The target is a histidine kinase from the cyanobacteria (Cyanophyceae), or possibly one domain of it. The site is a pair of helical segments and the short loop between them, and the binder is an antibody Fv.

Target sequence: MSETAKLLYPSVEKLVNEIVAVNHAWKVASELFGEDSPLSISSRDLKTCLQVRLLRSYAPEQVYLIEDKESEGEPLYSLRLREPIGERLYAEHLPMRIAQEVFADKELELFKKI

Starting design: VH: QVQLQESGPGLVKPSETLSLTCTVSGFIDDKLVIHWVRQAPGKGLEWLGVISLRGTTLYNTPFTSRLTISVDTSKNQFSLKLSSVTAADTAVYYCARERSHALDHWGQGTLVTVSS VL: EIVLTQSPDFQSVTPKEKVTITCRASQSVGKYLHWYQQKPDQSPKLLIKHASELESGIPSRFSGSGSGTDFTLTINSLEAEDAATYYCQQSYSAPFTFGQGTKLEIK

Backbone model:
């Protein structure tokens, strides 16, 4: 893999760390300004874009989907890591609605295989 | 109706810590969010940061290393501490309540002068 | 950081005339633009929220318009008590920012 290709495809660790940081920013903005605020929406959308990139780049080999059975709101996937990054086993939650908009059904079935 | 009142010392020496309190009274709900805004003499308004009743904060970037905003929910008091002050920190300091993204109620403001 | 630029910086106006103050944002803020009035030695007071929504208790001679990057505060039939400095403020993105202010004086 060329040096340029390595720069275009950040490591799974870098993507997961960024997803976690942006997810935290989303929760802070939601608490302070409401879930419908521009700051909350932009942070949520960025987190979602990074999660889609994580799945496209590293699923199913390093990341897979599992349904979050404890969700009280809209249905969610948990993005799970096959190998831990430090103490972390997952890369937050992604709405099933968004996953279904972005991925074909065959892709999603592949991502859900343990 | 909610009321906000700032208090603190009017004079602070350079390099010391500026410490202010905003006391909130009247009707208070669990969604209360308080902003801190300052205004140097003859200048415009500058946003410093925000805090919820749960203590979640967000600071204006230049202040992240010097600014601490906190809340004591038992007293409905919000505190601002700004460390390592200089003459540039001389201003009237306001606390204000947010409703629907706008600052609909402001305290009277308190002047803090940084001088030797 | 979103910069808000107001125009004019200063205006001297005859009572009963119409006054227009503009606020231009360096990038879109949607409708998350608010207007405040500040009289000498007083706290700011919210006039208009979300570009055009008149705050309760504010006289109907005040109105706001615009969205995105270009916003206007209008005072129809200026009164003597309207002598003040007016600020726009965006709440679209942190840090929240204010315009530099427009000072109105009455002739």
């Amino acid at each position: 893999m060329s040096e340029t290709a390595k720069l275009l495809y950040p490591s799974v660790e870098k993507l997961v760390n960024e997803i976690v940081a942006v997810n935290h920013a989303w929760k802070v903005a939601s608490e302070l300004f409401g879930e419908d605020s521009p700051l909350s929406i932009s942070s949520r959308d960025l987190k979602t874009c990074l999660q889609v990139r994580l799945l496209r780049s590293y699923a199913p080999e390093q990341v897979y989907l599992i349904e979050d059975k404890e969700s009280e709101g809209e249905p969610l996937y948990s993005l799970r890591l096959r190998e831990p990054i430090g103490e972390r086993l997952y890369a937050e939650h992604l709405p099933m609605r968004i996953a279904q908009e972005v991925f074909a059904d065959k892709e999603l079935e592949l991502f859900k295989k343990i | 109706q909610v009321q906000l009142q700032e208090s603190g010392p009017g004079l602070v020496k350079p390099s010391e810590t500026l410490s202010l309190t905003c006391t909130v009274s009247g009707f208070i709900d669990d969604k209360l969010v308080i902003h801190w805004v300052r205004q140097a003499p003859g200048k415009g308004l500058e946003w410093l940061g925000v805090i919820s009743l749960r203590g979640t904060t967000l600071y204006n970037t230049p202040f992240t290393s010097r600014l601490t905003i906190s809340v004591d929910t038992s007293k409905n008091q919000f505190s601002l501490k700004l460390s390592s002050v200089t003459a540039a920190d001389t201003a009237v300091y306001y606390c204000a309540r947010e409703r629907s993204h706008a600052l609909d109620h402001w305290g009277q403001g308190t002047l803090v002068t940084v001088s030797s | 950081e979103i910069v808000l630029t107001q125009s004019p910086d200063f205006q001297s106006v005859t009572p009963k005339e119409k006054v227009t103050i503009t606020c231009r944002a360096s990038q879109s803020v949607g409708k998350y633009l608010h207007w405040y009035q500040q009289k000498p030695d007083q706290s700011p007071k919210l006039l208009i929220k979300h570009a055009s929504e008149l705050e309760s208790g504010i006289p109907s001679r005040f109105s706001g318009s615009g969205s995105g990057t270009d916003f206007t505060l209008t005072i129809n039939s200026l009164e003597a008590e309207d002598a003040a400095t007016y600020y726009c403020q965006q709440s679209y993105s942190a840090p929240f920012t204010f315009g530099q202010g427009t000072k109105l004086e009455i002739k």

Numbering runs sequentially along each chain rather than following an antibody scheme. Binder residues are marked heavy or light, and unmarked residues are the target's. The site comprises V28, E31, L32 and F33 in one helical segment, D36 and S37 in the loop, and P38 and L39 in the next segment.

All structures and binding effects here are model predictions, and experiments might show something different. Each candidate is built from and compared with the parent sequence, the best design so far.

## Candidate 1: light F96W

Light F96, in CDR-L3, rests against target F33. With light F96W, predicted binding stays about level. The tryptophan meets the same ring, which suggests that the position has room for a larger aromatic but gains little from one. The parent sequence stays.

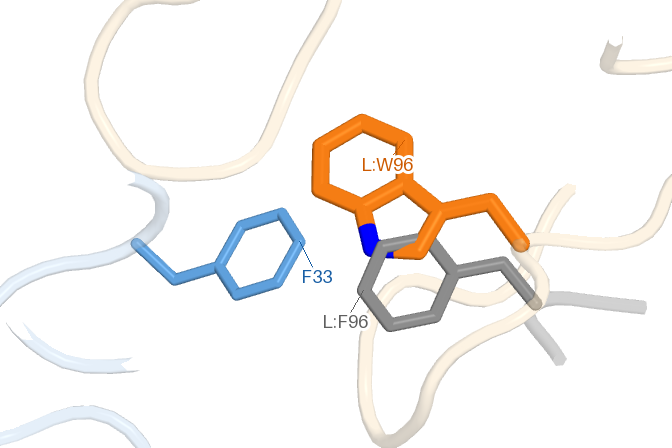
Light F96W beside target F33, with the old side chain gray, the new one orange and the target blue. Here and below, any dashes link polar atoms that lie close in one sampled model; the discussion ignores those that don't recur across predictions.

## Candidate 2: heavy S52K and heavy E98I

Heavy S52, in CDR-H2, hydrogen-bonds to target E31, while heavy E98, in CDR-H3, grazes L32 and F33. With both edits installed, the binder is predicted to be far inferior, and neither is kept.

No reliable bound structure emerges. Lysine might seem a natural partner for glutamate, but its long chain may not fit where serine does. The pair cannot tell us which edit is responsible.

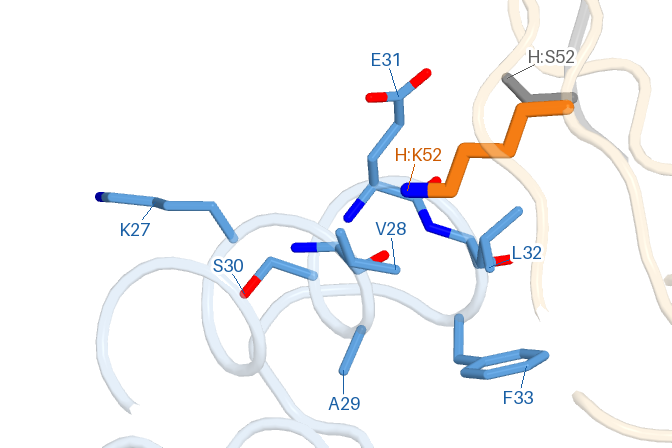
Heavy S52K laid onto the parent's pose, with target K27, V28, A29, S30, E31, L32 and F33.

## Candidate 3: heavy H35V

Heavy H35, in CDR-H1, only brushes target F33. In this binder, heavy H35V does not appreciably alter predicted binding, so the histidine stays. Valine makes no lasting target contact, and heavy H101 stops leaning on F33. Neither contact seems to count for much in this setting.

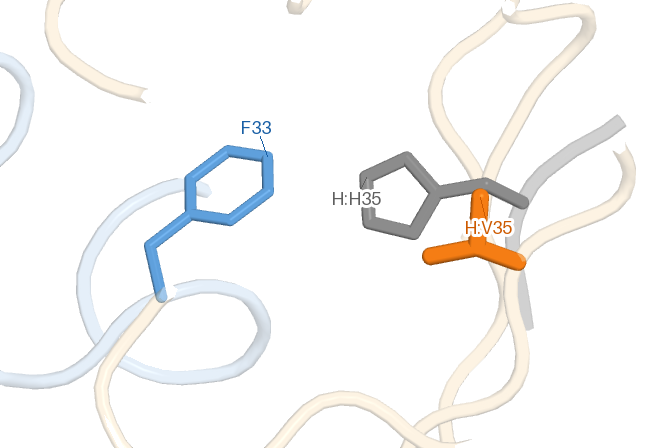
Heavy H35V with target F33.

## Candidate 4: heavy T56N and light A94M

Heavy T56, in CDR-H2, lies against target V28, E31 and L32 and hydrogen-bonds to E31. Light A94, in CDR-L3, just reaches L39. Under these edits, modelled binding is far worse, and both are dropped.

The complex cannot be placed with confidence. Asparagine is polar like threonine but lacks its branch at the beta carbon, and methionine needs much more room than alanine. Either change could spoil the fit.

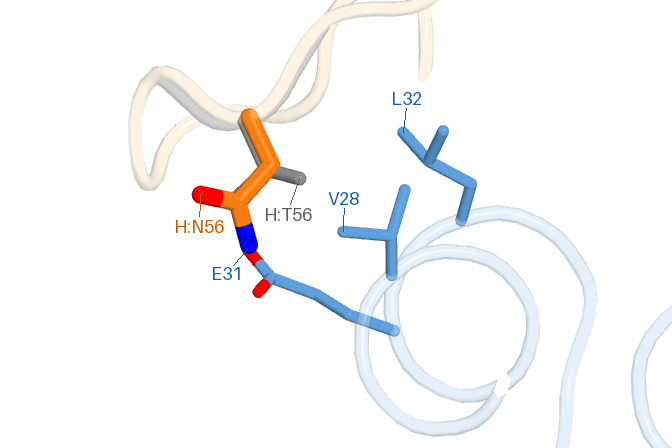
Heavy T56N laid onto the parent's pose, with target V28, E31 and L32.

## Candidate 5: heavy D104A

Heavy D104, in CDR-H3, has no consistent contact with the target. Heavy D104A leaves the binder about as sticky as before in the prediction, and is not kept. Alanine also stays clear of the target. Heavy H101 again loses its packing against F33 at no evident cost, so that contact looks dispensable.

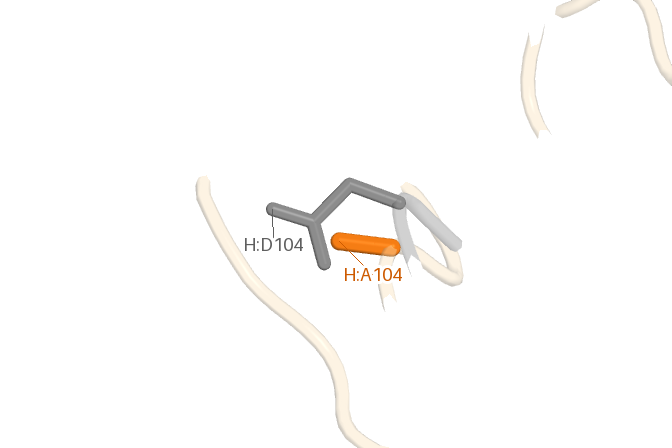
Heavy D104A, with no target residue near enough to draw.

## Candidate 6: light Y32D and light F96Y

Light Y32, in CDR-L1, sits against target P38, and light F96 against F33. For this pair of edits, predicted binding is much lower, and the parent sequence stands.

There is no dependable pose to inspect. Aromatic faces pair well with proline rings, an arrangement aspartate cannot supply, while the new tyrosine may push a hydroxyl into nonpolar surroundings. Either or both could contribute.

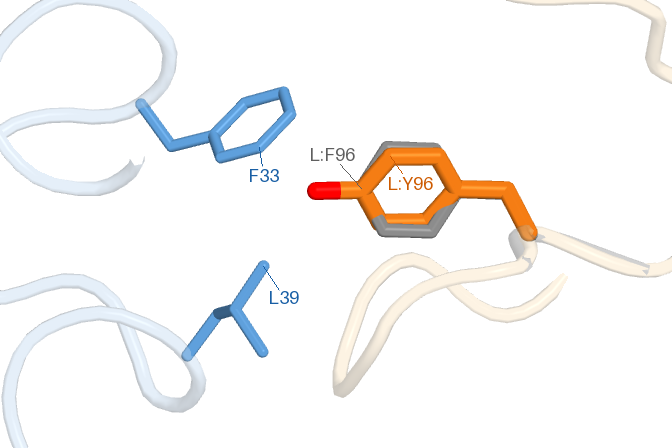
Light F96Y laid onto the parent's pose, with target F33 and L39.

## Candidate 7: heavy L58A and light Y32F

Heavy L58, in CDR-H2, touches target F33, and light Y32 touches P38. With the two edits, computed binding moves sharply downward, and neither is carried forward.

The model finds no convincing bound arrangement. Shortening leucine probably removes hydrophobic cover from F33. Phenylalanine keeps the tyrosine's ring and looks milder, but a role for the missing hydroxyl cannot be excluded.

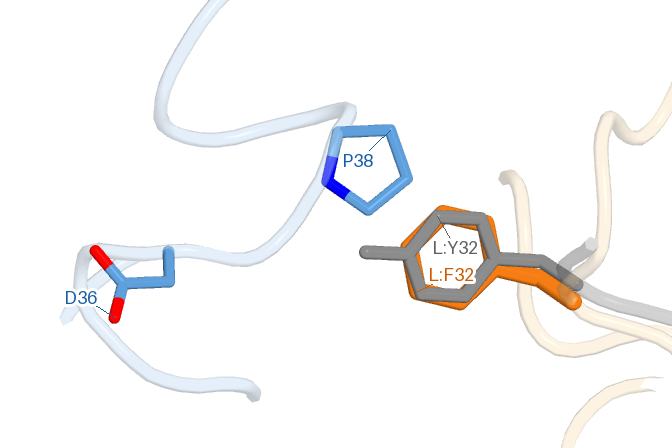
Light Y32F with target D36 and P38.

## Candidate 8: heavy S52M

Heavy S52, the serine hydrogen-bonded to target E31, now changes alone. With heavy S52M installed, the binder is expected to be far inferior, so serine stays.

No trustworthy pose results. Methionine gives up the hydroxyl and adds length, as lysine does in candidate 2. Both results fit a need for a small hydrogen-bonding residue here.

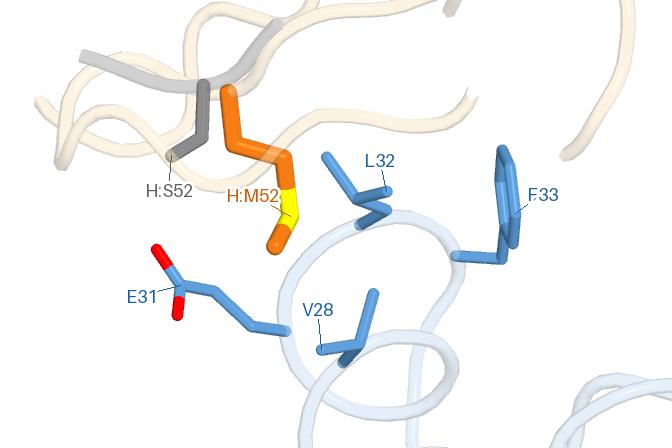
Heavy S52M laid onto the parent's pose, with target V28, E31, L32 and F33.

## Candidate 9: heavy T56R

Heavy T56 nestles against target V28, E31 and L32. In this binder, heavy T56R greatly reduces predicted binding and is discarded. The bound geometry is uncertain. Arginine could in principle pair with E31, but a position so close to the helix probably cannot house it.

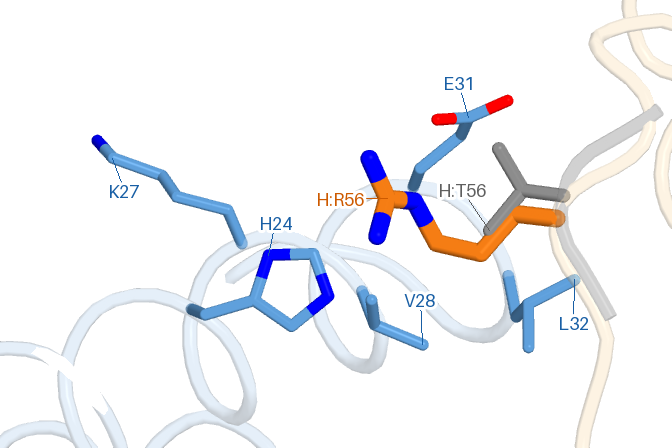
Heavy T56R laid onto the parent's pose, with target H24, K27, V28, E31 and L32.

## Candidate 10: heavy T56M

The same threonine, with its hydrogen bond to target E31, becomes methionine. Under heavy T56M, computed binding is far worse, and the parent sequence stays.

Again no pose is reliable. Charged and nonpolar long side chains both fare badly, which points to shape: this position seems to suit a compact, beta-branched residue.

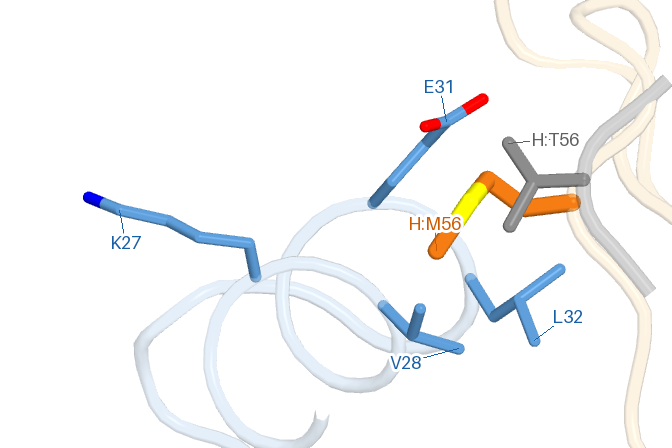
Heavy T56M laid onto the parent's pose, with target K27, V28, E31 and L32.

## Candidate 11: heavy V33T

Heavy V33, in CDR-H1, makes glancing contact with target L32. Heavy V33T renders the binder stickier in the prediction, and this candidate becomes the parent sequence.

Threonine settles more fully against L32. It has nearly valine's shape, with a hydroxyl replacing one methyl, so it may let the loop sit a little differently. The contacts do not reveal what the hydroxyl contributes.

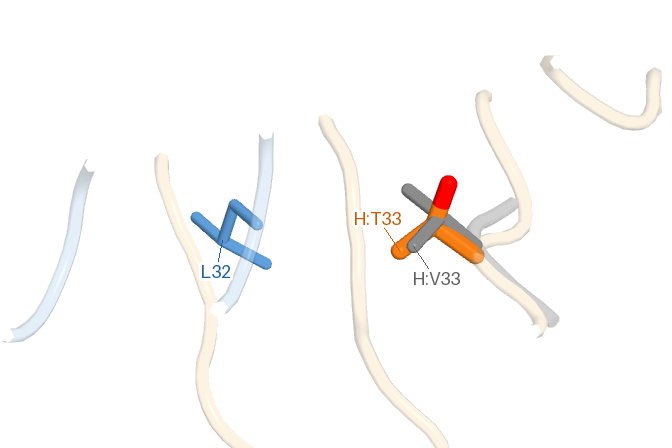
Heavy V33T with target L32.

## Candidate 12: heavy V50M

Heavy V50, in CDR-H2, presses against both L32 and F33 of the target. For heavy V50M, predicted binding is much lower, so valine stays. No well-defined complex forms in the model. Methionine is also hydrophobic, so its extra length or lack of branching is the likelier problem.

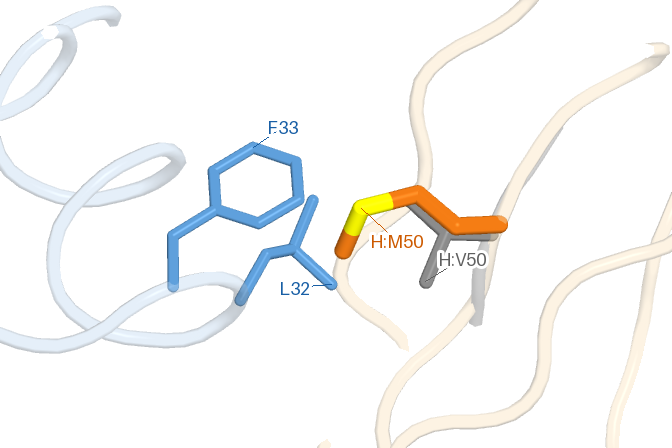
Heavy V50M laid onto the parent's pose, with target L32 and F33.

## Candidate 13: heavy V50W

The valine touching target L32 and F33 now becomes tryptophan. Heavy V50W sends modelled binding steeply downward and is set aside. Its contacts cannot be assigned reliably, but a rigid double ring at this central position could hold neighboring binder residues away from the helix.

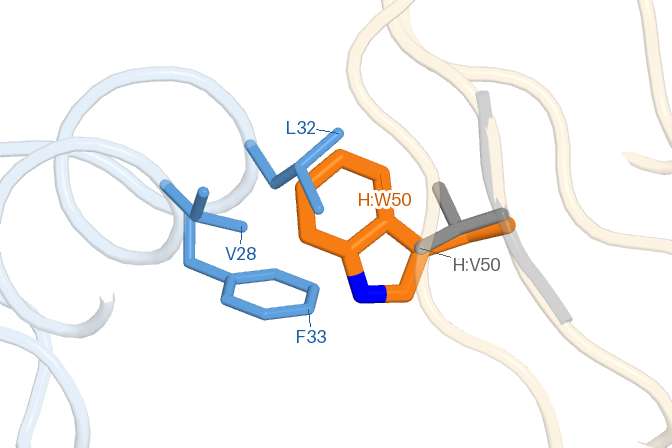
Heavy V50W laid onto the parent's pose, with target V28, L32 and F33.

## Candidate 14: heavy R54N

Heavy R54, in CDR-H2, lies along target E31. With heavy R54N installed, the binder is predicted to be inferior, and arginine is retained.

Asparagine still touches E31 and even hydrogen-bonds to it. However, heavy T56 loses its own bond to E31, and heavy T33 loses its packing against L32. These losses, along with the removal of a positive charge beside the glutamate, probably outweigh the new bond.

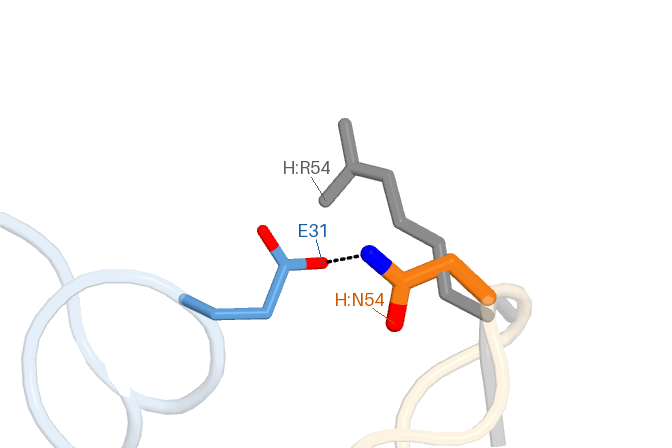
Heavy R54N with target E31.

## Candidate 15: heavy V50F

Phenylalanine takes the place of heavy V50 beside target L32 and F33. In this binder, heavy V50F strongly reduces expected binding and is not kept. The pose is unresolved, as with methionine and tryptophan. Three larger hydrophobic residues now agree, suggesting that valine already fills the available space.

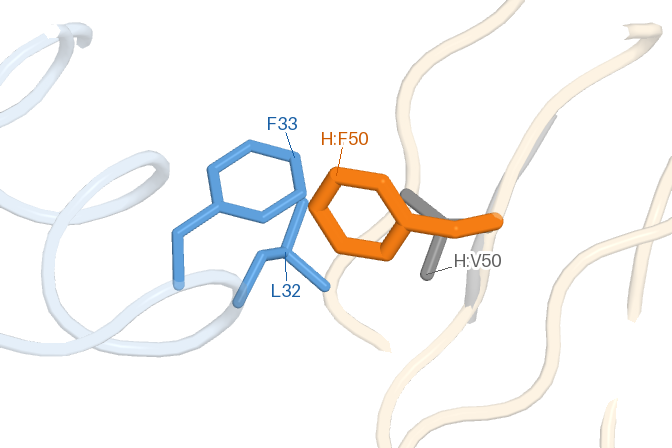
Heavy V50F laid onto the parent's pose, with target L32 and F33.

## Candidate 16: light Y32M and light S93R

Light Y32 rests on target P38, and light S93, in CDR-L3, skims L39. Under these edits, predicted binding is worse, and both are dropped.

Methionine still meets P38, while arginine finds no stable partner on the target. A flexible chain may cover proline less well than a flat ring does, though the added arginine could also carry a cost.

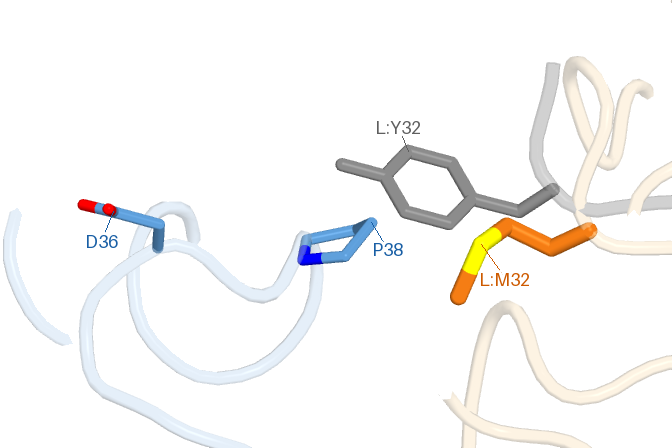
Light Y32M with target D36 and P38.

## Candidate 17: heavy T56V and heavy E98L

Heavy T56 touches target V28, E31 and L32 and hydrogen-bonds to E31, while heavy E98 sits at the fringe of L32 and F33. Together, the edits render the binder far stickier in the model, and both join heavy V33T in the parent sequence.

Valine keeps threonine's packing partners without the hydrogen bond, and leucine lies against F33. Elsewhere, heavy H35 closes onto F33, and heavy H101 both touches and hydrogen-bonds to D36.

Valine plausibly preserves the shape that heavy position 56 needs, while leucine replaces a charge beside a hydrophobic patch with matching nonpolar surface. Neither edit is tested alone, so the gain belongs to the pair. The similar heavy E98I in candidate 2 may have been masked by its partner edit.

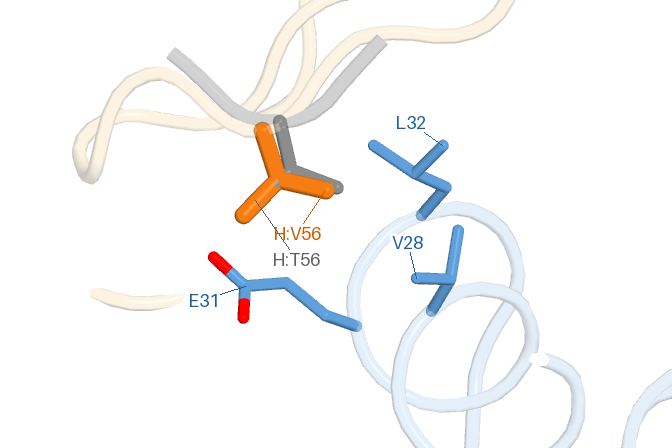
Heavy T56V with target V28, E31 and L32.

## Candidate 18: heavy T33V and light S91Y

Heavy T33 sits against target L32, and light S91, in CDR-L3, is in marginal contact with P38. For this pair, computed binding is much lower, and the parent sequence stands.

The restored valine still meets L32. Tyrosine reaches F33, but heavy H35, heavy L98 and light A94 all lose their packing against that ring, so the newcomer may be crowding them out. Undoing heavy V33T may add to the loss.

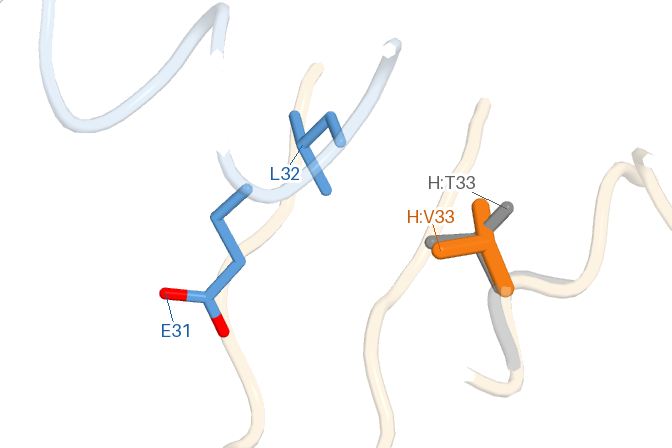
Heavy T33V with target E31 and L32.

## What this target wants

Candidate 17 is the best design overall. It carries heavy V33T, heavy T56V and heavy E98L, has a confidently modelled interface, and is predicted to bind far better than the start.

Final design: VH: QVQLQESGPGLVKPSETLSLTCTVSGFIDDKLTIHWVRQAPGKGLEWLGVISLRGVTLYNTPFTSRLTISVDTSKNQFSLKLSSVTAADTAVYYCARLRSHALDHWGQGTLVTVSS VL: EIVLTQSPDFQSVTPKEKVTITCRASQSVGKYLHWYQQKPDQSPKLLIKHASELESGIPSRFSGSGSGTDFTLTINSLEAEDAATYYCQQSYSAPFTFGQGTKLEIK

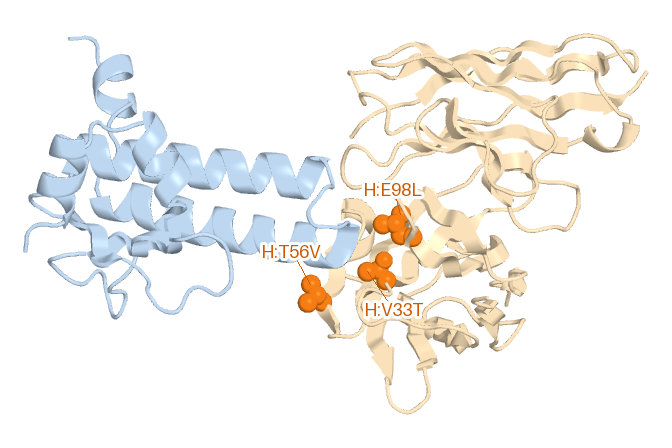
The final complex, with the target pale blue, the binder pale orange and side chains that differ from the start as orange spheres.

The predictions favor a close, largely nonpolar fit around target L32 and F33. Heavy V50 spans both, heavy T33 meets L32, and heavy H35, heavy L58, heavy L98, light A94 and light F96 surround F33. Heavy positions 50 and 56 do best with compact, beta-branched valine, and heavy position 33 with threonine. Light position 96 accepts phenylalanine or tryptophan.

Around that core, they favor polar partners for the target's acids. In the final model, the small heavy S52 hydrogen-bonds to E31, heavy R54 forms a salt bridge with it, and heavy H101 hydrogen-bonds to D36. The rings of light Y32 and light Y92 cover P38, although the former changes only in paired edits and the latter is untested.

The predictions argue against larger side chains at heavy positions 50, 52 and 56, and against giving up the charge of heavy R54. Less certainly, they disfavor trimming heavy L58, keeping an acid at heavy position 98, or adding bulk at light position 91. At this site, a new contact or a complementary charge seems to help only if the surrounding fit survives.